Reading a NUDIX Surface: A Minibinder Study in Mutations

The target is a NUDIX domain-containing protein from Micromonosporaceae, a member of a family best known for hydrolysing nucleoside diphosphate derivatives. The site poses a mixed problem. Greasy residues (F27, P29, A30, P32, F84, F110, V118) lie among acids (D28, D33, D85, D112, E114) and two arginines (R31, R35). A binder must cover the apolar surface while giving the charges and exposed backbone suitable partners. Both the complexes and the rankings discussed here come from computer models, not from laboratory measurements.

Target sequence: MTVYTPRHAARVLLVDADGRVLLFAGFDPARPDHRYWFTPGGGLDPGEAPAAGAARELAEETGLRLTPAELGEPVWRETIEYPFDGVWYRQEQEFFLVRVPSWEVDTAGFDDVEQASVTGHRWWSAAELTASDEVYHPRDLVAILSRALAAPGGRMGGTVPDKVSGPNAPAGRSRAADPAGDPAGGVPC

The binder is an 87-residue minibinder that meets this site with its helix 1 and helix 3. Each mutant below is made from the parent sequence, meaning the best design so far, and is judged against it.

Starting parent sequence: QPPPPPPSLSPDEKRRLFRDLWIEFIRELKDEWKAKGRRPTPAELEEQRNAYLRRVREEYGDLFDEIAPRFKRAFANLDPLVDRIFQ

The predicted pose of the binder on its target:
Amino acid sequence: MTVYTPRHAARVLLVDADGRVLLFAGFDPARPDHRYWFTPGGGLDPGEAPAAGAARELAEETGLRLTPAELGEPVWRETIEYPFDGVWYRQEQEFFLVRVPSWEVDTAGFDDVEQASVTGHRWWSAAELTASDEVYHPRDLVAILSRALAAPGGRMGGTVPDKVSGPNAPAGRSRAADPAGDPAGGVPC
Amino acid sequence: QPPPPPPSLSPDEKRRLFRDLWIEFIRELKDEWKAKGRRPTPAELEEQRNAYLRRVREEYGDLFDEIAPRFKRAFANLDPLVDRIFQ
Repeated sequence: MTVYTPRHAARVLLVDADGRVLLFAGFDPARPDHRYWFTPGGGLDPGEAPAAGAARELAEETGLRLTPAELGEPVWRETIEYPFDGVWYRQEQEFFLVRVPSWEVDTAGFDDVEQASVTGHRWWSAAELTASDEVYHPRDLVAILSRALAAPGGRMGGTVPDKVSGPNAPAGRSRAADPAGDPAGGVPC
Repeated sequence: QPPPPPPSLSPDEKRRLFRDLWIEFIRELKDEWKAKGRRPTPAELEEQRNAYLRRVREEYGDLFDEIAPRFKRAFANLDPLVDRIFQ
């Protein structure tokens, strides 16, 4: 039986006028050959509401300052399971849709972990994501975006998957370097 | 200066030690070259990473051999990190 540490995170689907979504490129410093793309966001502080956490992370990682009220309600929720630094996490995460005409990403607010692990950013179209063989999280991003952008006001109640298959969970190996559970929640802080 | 790690570390402790050393290296690189007001050249980067590895070997002795392969893999990410930091 795998013991999971609970974690709660908030993520942002930051979408520009052309329908492209912002992803950061990074790697886990403990497993530096595991590279992936991920949405802005991160873990919630104790007692922090998801919208407040999303606003804080968005400001820190992109320089875009919004109030929690401006984020509205989450457009998607999911639970993922992944190993990080020898610990298995079960992370609940909520996604907020934010639309901008354009935005020049400012990473000056990155902490030391992000400075050491985020190699760049890119605005991705759905077509580019579908065609790419690069690892990105969430894997269902194209479908999530399609639902969120089709709903009036850009919001739609999401479905929480029963579970993301935990990489290296009970059937896993002593090797903990499986990327499948890598931070769909971004770089842990 | 932090004390040397215990002589025998679990696989998770080695990963955390490497992670901390990597973060330290990037912070030192960033702070030094930001203070100089320019980015390092490729030759300066190579010398600085080699100097850092020598420092880690002196501090951690035999344990260095257990973590050195992780540094080698992580250095493959160094150029894009530097590009972002000094953009």

1. The first mutant combines R to F at position 15, W to V at position 22 and L to T at position 81. In the parent sequence, R15 rests on target A30. W22, also on helix 1, covers F27, P29 and A116 and hydrogen-bonds to the backbone of A116. L81, on helix 3, sits against F27, A116, S117, V118 and T119. How does the mutant rank? Result: it is far inferior by the score, and the parent sequence stays. The model finds no trustworthy placement for this binder, so there are no new contacts to read. A likely reason is that V22 and T81 are smaller and cover less apolar surface, though the three mutations are not separated.

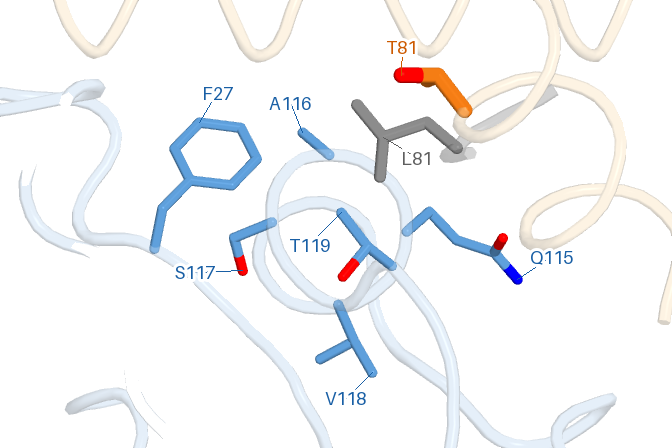
L81T in orange over the old leucine in gray, laid onto the parent's pose, with target residues F27, A116, V118 and T119 among those in blue. The close-ups each come from a single predicted structure, whose polar contacts are dashed; the text follows the consensus of the predictions, so the two can differ.

2. The next mutant carries D to N at position 12, P to L at position 80 and L to D at position 81. D12, on helix 1, lightly touches D85 and G86; P80, on helix 3, rests on T119; L81 has the apolar contacts described above. Is this better or worse? Result: the mutant ranks far worse and is dropped. Again the binder has no reliable modelled position. The simplest inference is that a charged aspartate at 81 is poorly suited to a surface containing F27 and V118.

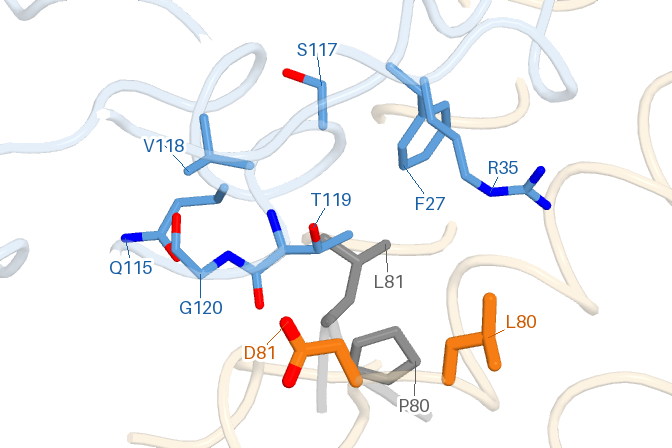
L81D and P80L laid onto the parent's pose, with target residues including F27, V118 and T119.

3. Here R becomes M at position 16, on helix 1, and I becomes A at position 85, on helix 3. R16 has only a light contact with target D85, and I85 an equally light one with Q115. Do such marginal positions matter? Result: this mutant is inferior by the score, so the parent sequence is kept. M16 still grazes D85, while A85 has no lasting contact. Losing a positive charge beside an acid may contribute, but the trimmed residue at 85 could matter too.

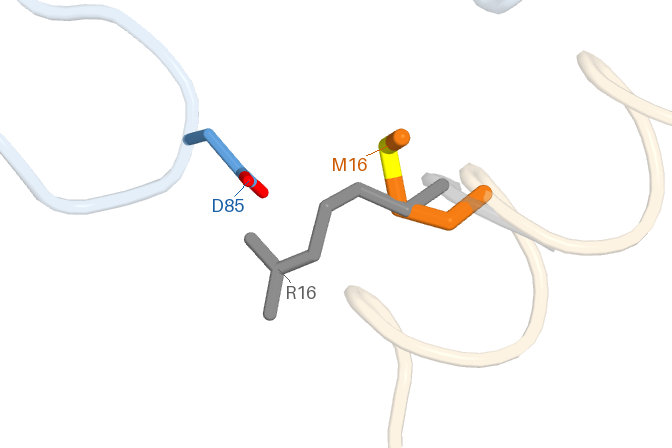
R16M beside target residue D85.

4. This mutant joins R to D at position 19, W to V at position 22 and I to H at position 85. R19, on helix 1, lightly touches P29, F84 and V113; W22 has its packing and its hydrogen bond to the A116 backbone; I85 brushes Q115. What follows? Result: it ranks far worse, leaving the parent sequence unchanged. No dependable pose emerges. D19 puts a negative charge in a neighbourhood that includes target D85, a plausible source of repulsion, but the smaller V22 is an equally reasonable suspect.

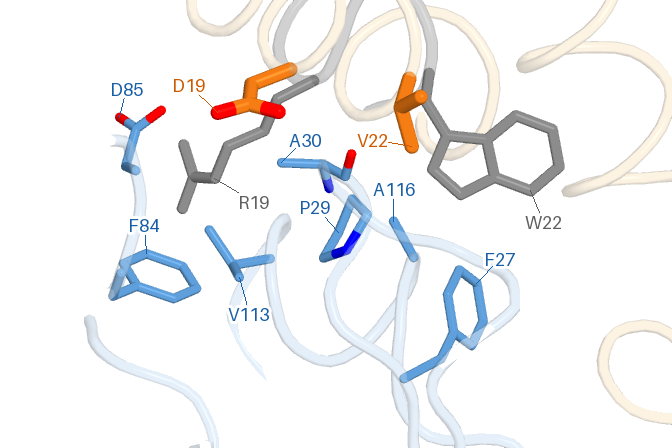
R19D and W22V laid onto the parent's pose, with target residues including F27, P29, F84, D85 and A116.

5. Consider R to G at position 15, R to K at position 27 and A to L at position 76. R15 packs against A30; R27, on helix 1, forms a salt bridge with D112; A76, on helix 3, just reaches R35. Does the combination change the ranking? Result: the mutant is level with the parent sequence, which is retained. G15 and K27 keep only slight contacts with A30 and D112, and L76 has none that lasts. F18 gains packing on P32, while W22 loses P29 and R84 loses T119. K27 keeps its positive charge near D112, which may help explain the small effect.

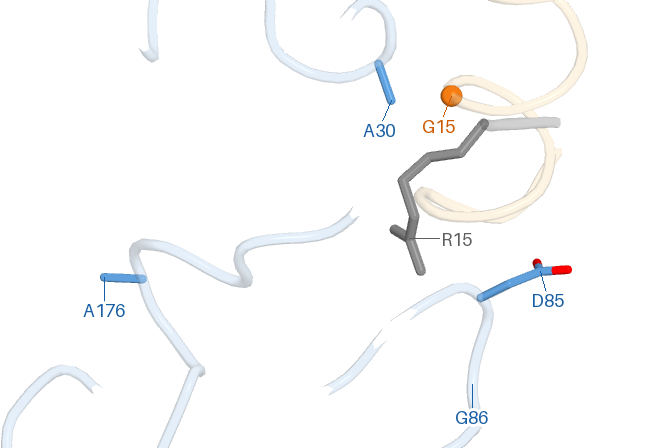
R15G near target residues A30, D85 and G86.

6. Now F becomes M at position 18, on helix 1, and R becomes T at position 73, on helix 3. F18 lies on P29, while R73 packs on P32 and D33. Which sequence comes out ahead? Result: the mutant ranks better, and both mutations enter the parent sequence. M18 now packs on A30, and T73 keeps P32 and D33. Elsewhere, R19 gains F84, and R15 packs on R31 despite their like charges, while R84 loses packing on V118 and T119. These mixed changes do not clearly explain the gain, nor show which mutation supplies it.

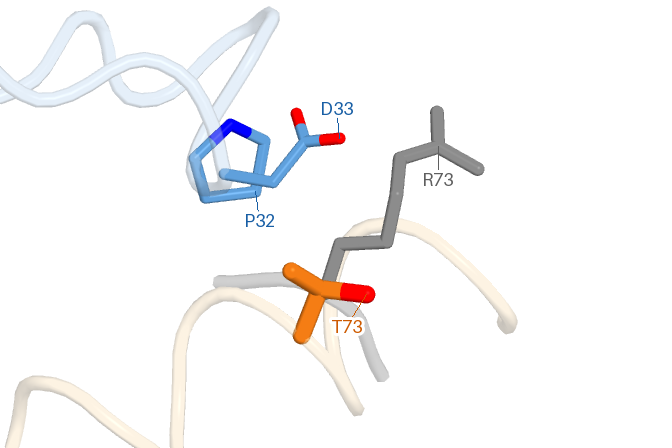
R73T beside target residues P32 and D33.

7. Working from that new parent sequence, a mutant takes M to D at position 18, I to M at position 23 and K to A at position 30, all on helix 1. M18 packs on A30, I23 on D112, V113 and A116, and K30 on Q115. What does the model predict? Result: the mutant is far inferior by the score, and none of its mutations is kept. Its placement is too uncertain to give contacts. An acid at 18, facing a small apolar residue, is a plausible liability, but the other two changes are not ruled out.

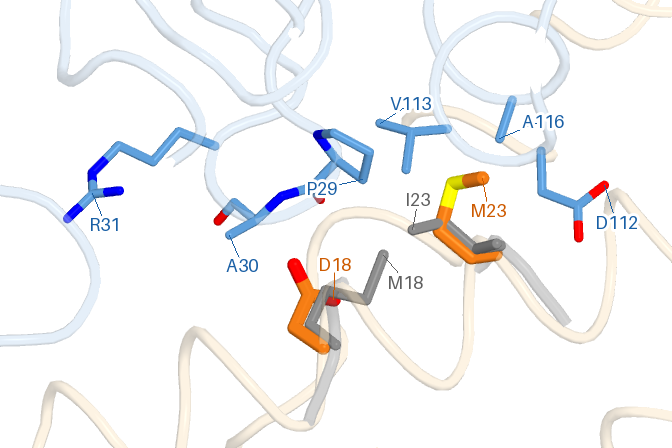
M18D and I23M laid onto the parent's pose, with target residues including P29, A30, D112, V113 and A116.

8. Suppose R15 becomes G while K becomes R at position 30. R15 packs on A30 and R31, the latter a like-charged neighbour; K30 packs on Q115. Is the exchange worthwhile? Result: there is essentially no difference in rank, so the parent sequence remains. G15 keeps a faint contact with A30, R30 forms a salt bridge with D112, and R70 gains packing on P32. The new pairing of opposite charges may offset what is lost at 15.

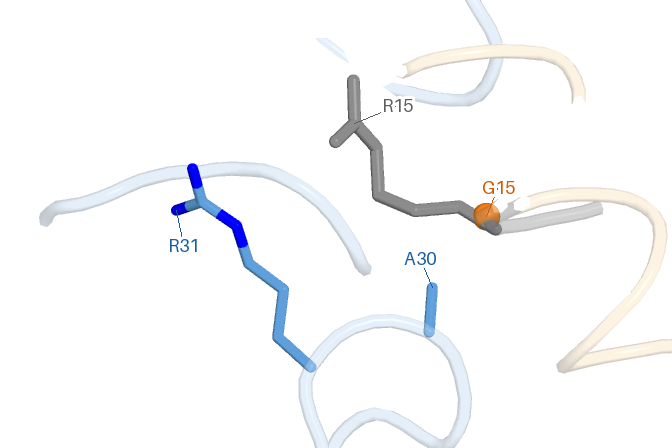
R15G beside target residues A30 and R31.

9. Three helix 1 positions change next: M to Q at 18, I to A at 23 and R to N at 27. M18 covers A30, I23 packs on D112, V113 and A116, and R27 pairs its charge with D112. Can these substitutes serve? Result: the mutant ranks far worse and is set aside. The modelled pose cannot be trusted, so contacts are not available. N27 lacks the charge that R27 offers D112, and A23 is much smaller than isoleucine; either could contribute.

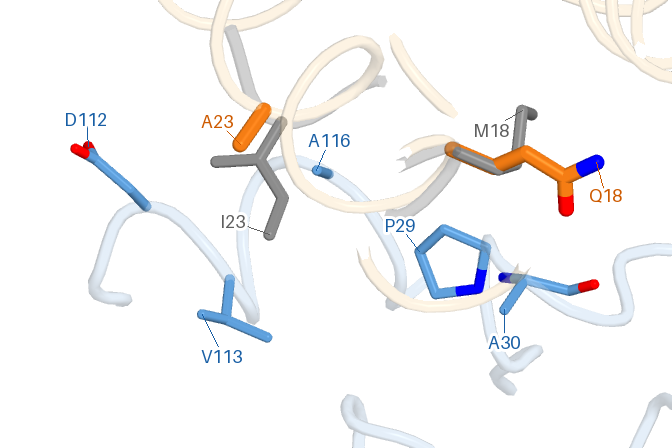
M18Q and I23A laid onto the parent's pose, with target residues including P29, A30, D112, V113 and A116.

10. This mutant has W to V at position 22, I to V at position 26 and T to H at position 73. W22 spans F27, P29 and A116 and bonds to the A116 backbone; I26, on helix 1, packs on A116; T73 packs on P32 and D33. Better, worse or equal? Result: it is far inferior by the score, and the parent sequence holds. The model does not settle on a convincing pose. Replacing the large aromatic W22 with valine removes much of its apolar surface, a likely but unisolated cause.

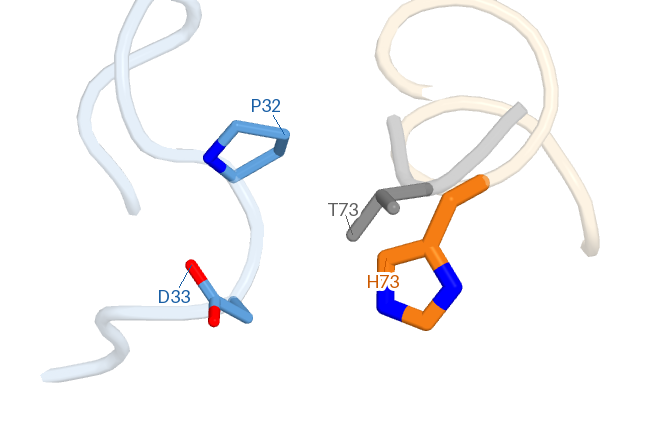
T73H laid onto the parent's pose beside target residues P32 and D33.

11. Next come R to E at position 16 and A to H at position 76. In the current parent sequence, R16 forms a salt bridge with D85 and hydrogen-bonds to its backbone; A76 only skims R35. What does reversing the charge at 16 do? Result: the mutant ranks far worse, and neither mutation is carried forward. No credible placement is found. E16 would face D85 with the same charge, so repulsion is the natural inference, with H76 a possible contributor.

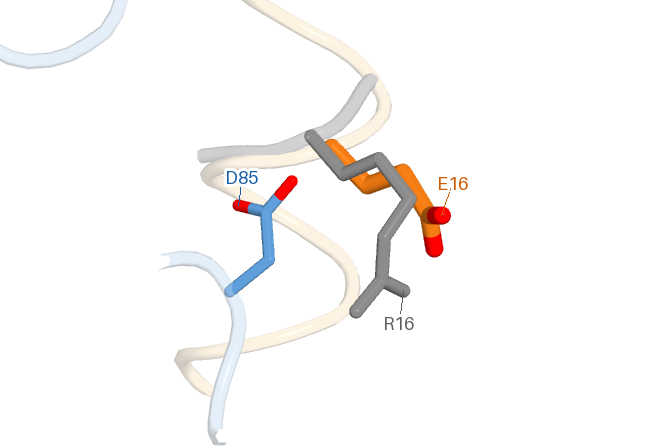
R16E laid onto the parent's pose beside target residue D85.

12. Here D becomes K at position 12, A becomes E at position 74 and A becomes S at position 76. D12 packs on D85 and hydrogen-bonds to the backbone of G86; A74, on helix 3, packs on P32; A76 has its slight contact with R35. How does this mutant fare? Result: it is far inferior by the score, so the parent sequence continues. K12 still packs on D85 but loses the G86 bond, E74 still packs on P32, and S76 has no lasting contact. R70 and N77 also lose hydrogen bonds to the backbones of A30 and P32. Losing these polar contacts may explain the drop, whichever mutation causes it.

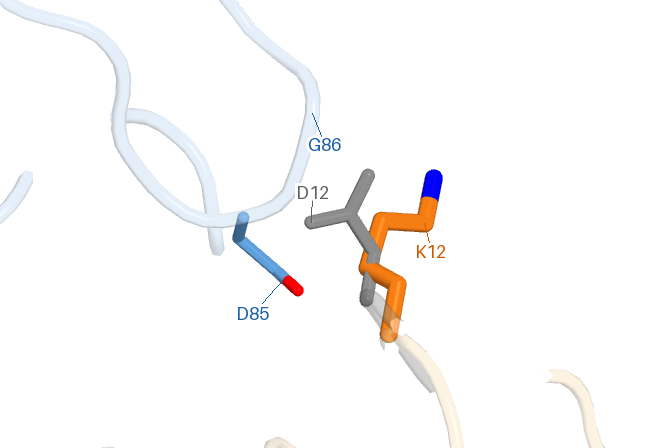
D12K beside target residues D85 and G86.

13. The following mutant changes helix 3 at three places: T to V at 73, P to M at 80 and R to A at 84. T73 packs on P32 and D33, and P80 on T119. R84 packs on T107, F110 and Q115 and hydrogen-bonds to Q115 and to the backbones of E114, Q115 and V118. What is the consequence? Result: the mutant ranks far worse and is not adopted. V73 and M80 keep their predecessors' contacts, whereas A84 touches only T119. M18 gains P29, while R15 loses R31 and L81 loses V118. The lost polar contacts at 84 are the leading suspect, since alanine's side chain cannot hydrogen-bond.

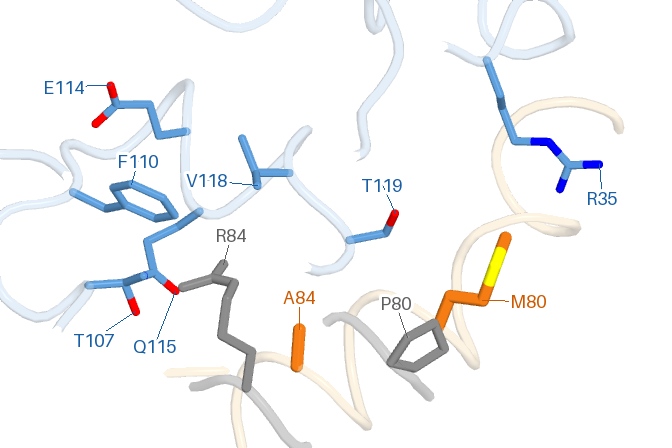
R84A and P80M with target residues including T107, F110, Q115, V118 and T119.

14. Consider K to H at position 30 with L to V at position 81. K30 packs on Q115, and L81 on F27, A116, S117, V118 and T119. Is valine, also hydrophobic, an adequate stand-in for leucine? Result: this mutant is far inferior by the score, and the parent sequence is unchanged. Its pose is unreliable. Valine is shorter than leucine and may fill the apolar site less well, though H30 arrives with it.

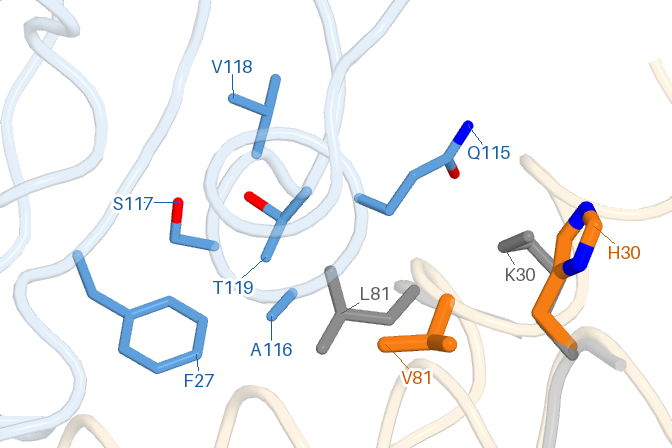
L81V and K30H laid onto the parent's pose, with target residues including F27, Q115, A116 and V118.

15. This mutant brings I to G at position 26, T to S at position 73 and R to S at position 84. I26 packs on A116, T73 on P32 and D33, and R84 has its broad set of packing and hydrogen bonds around Q115. Can smaller residues do the work? Result: the mutant ranks far worse, and all three mutations are discarded. The model offers no firm binding position. S84 is shorter and uncharged, so it probably cannot replace arginine's contacts; G26 also removes a hydrophobic side chain.

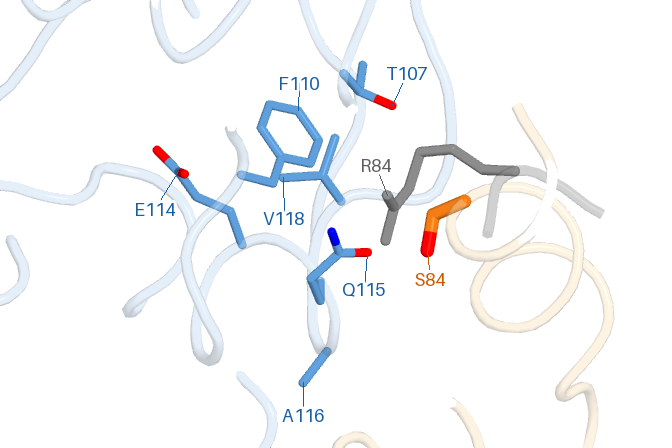
R84S laid onto the parent's pose, with target residues including T107, F110, E114, Q115 and V118.

16. Finally, P becomes Q at position 4, I becomes V at position 23 and N becomes L at position 77. P4, in the leading loop, has no lasting target contact. I23 packs on D112, V113 and A116. N77, on helix 3, packs on F27 and hydrogen-bonds to R35 and the P32 backbone. Does the mutant overtake its parent? Result: it is superior by the score, and all three mutations are carried forward. Q4 remains without contact, V23 keeps every contact of I23, and L77 packs on F27 and R35 without the hydrogen bonds. M18 gains P29, R70 gains packing on A30, and R84 gains a hydrogen bond to T107. Leucine's apolar match to F27 may outweigh the lost bonds, but the mutations are not tested apart.

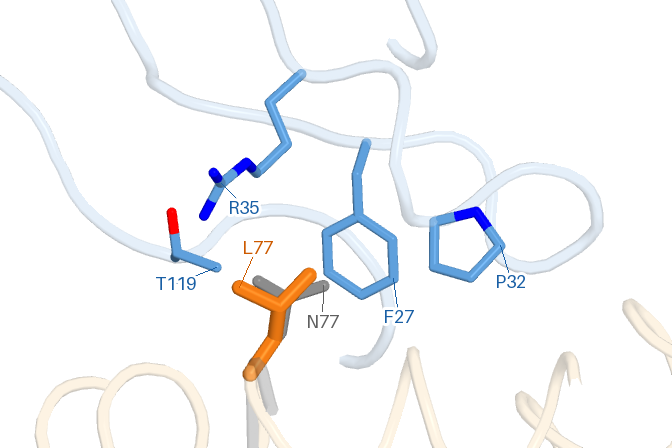
N77L with target residues F27, P32, R35 and T119.

The last mutant is the overall best design and ranks far better than the starting one. It carries P4Q, F18M, I23V, R73T and N77L.

Final sequence: QPPQPPPSLSPDEKRRLMRDLWVEFIRELKDEWKAKGRRPTPAELEEQRNAYLRRVREEYGDLFDEIAPRFKTAFALLDPLVDRIFQ

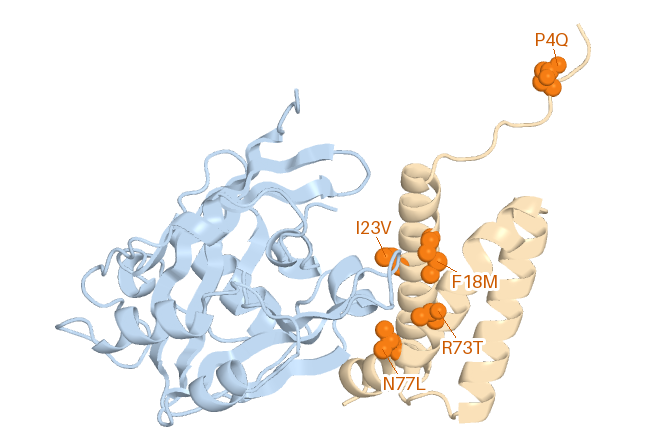
The whole final complex, with the target in pale blue, the binder in pale orange and the side chains that differ from the start as orange spheres.

What does this target want from a binder? The predictions favor an apolar core: W22 over F27, P29 and A116, with L81 over F27 and V118. Every mutant that shrinks W22, or replaces L81 with threonine, aspartate or valine, ranks far worse, though always with other mutations present. Position 23 suits a compact branched hydrophobic residue, isoleucine or valine; methionine and alanine appear only in losing combinations. Methionine at 18 and leucine at 77 belong to improved designs, while aspartate and glutamine at 18 do not.

Around that core, the predictions favor positive charges facing acids: R16 and R19 near D85, and R27 near D112, where lysine is tolerated in one combination. R84 deserves particular care, since both smaller replacements accompany large losses. D12, by contrast, is best kept for its bond to the G86 backbone. T73 suits the edge near P32 and D33, while position 15 appears forgiving of glycine. The main things to avoid are negative charges at 16 and 19, charge in the apolar core, and small residues at 22, 81 or 84. Because most mutations were tested together, these remain working rules, not isolated effects.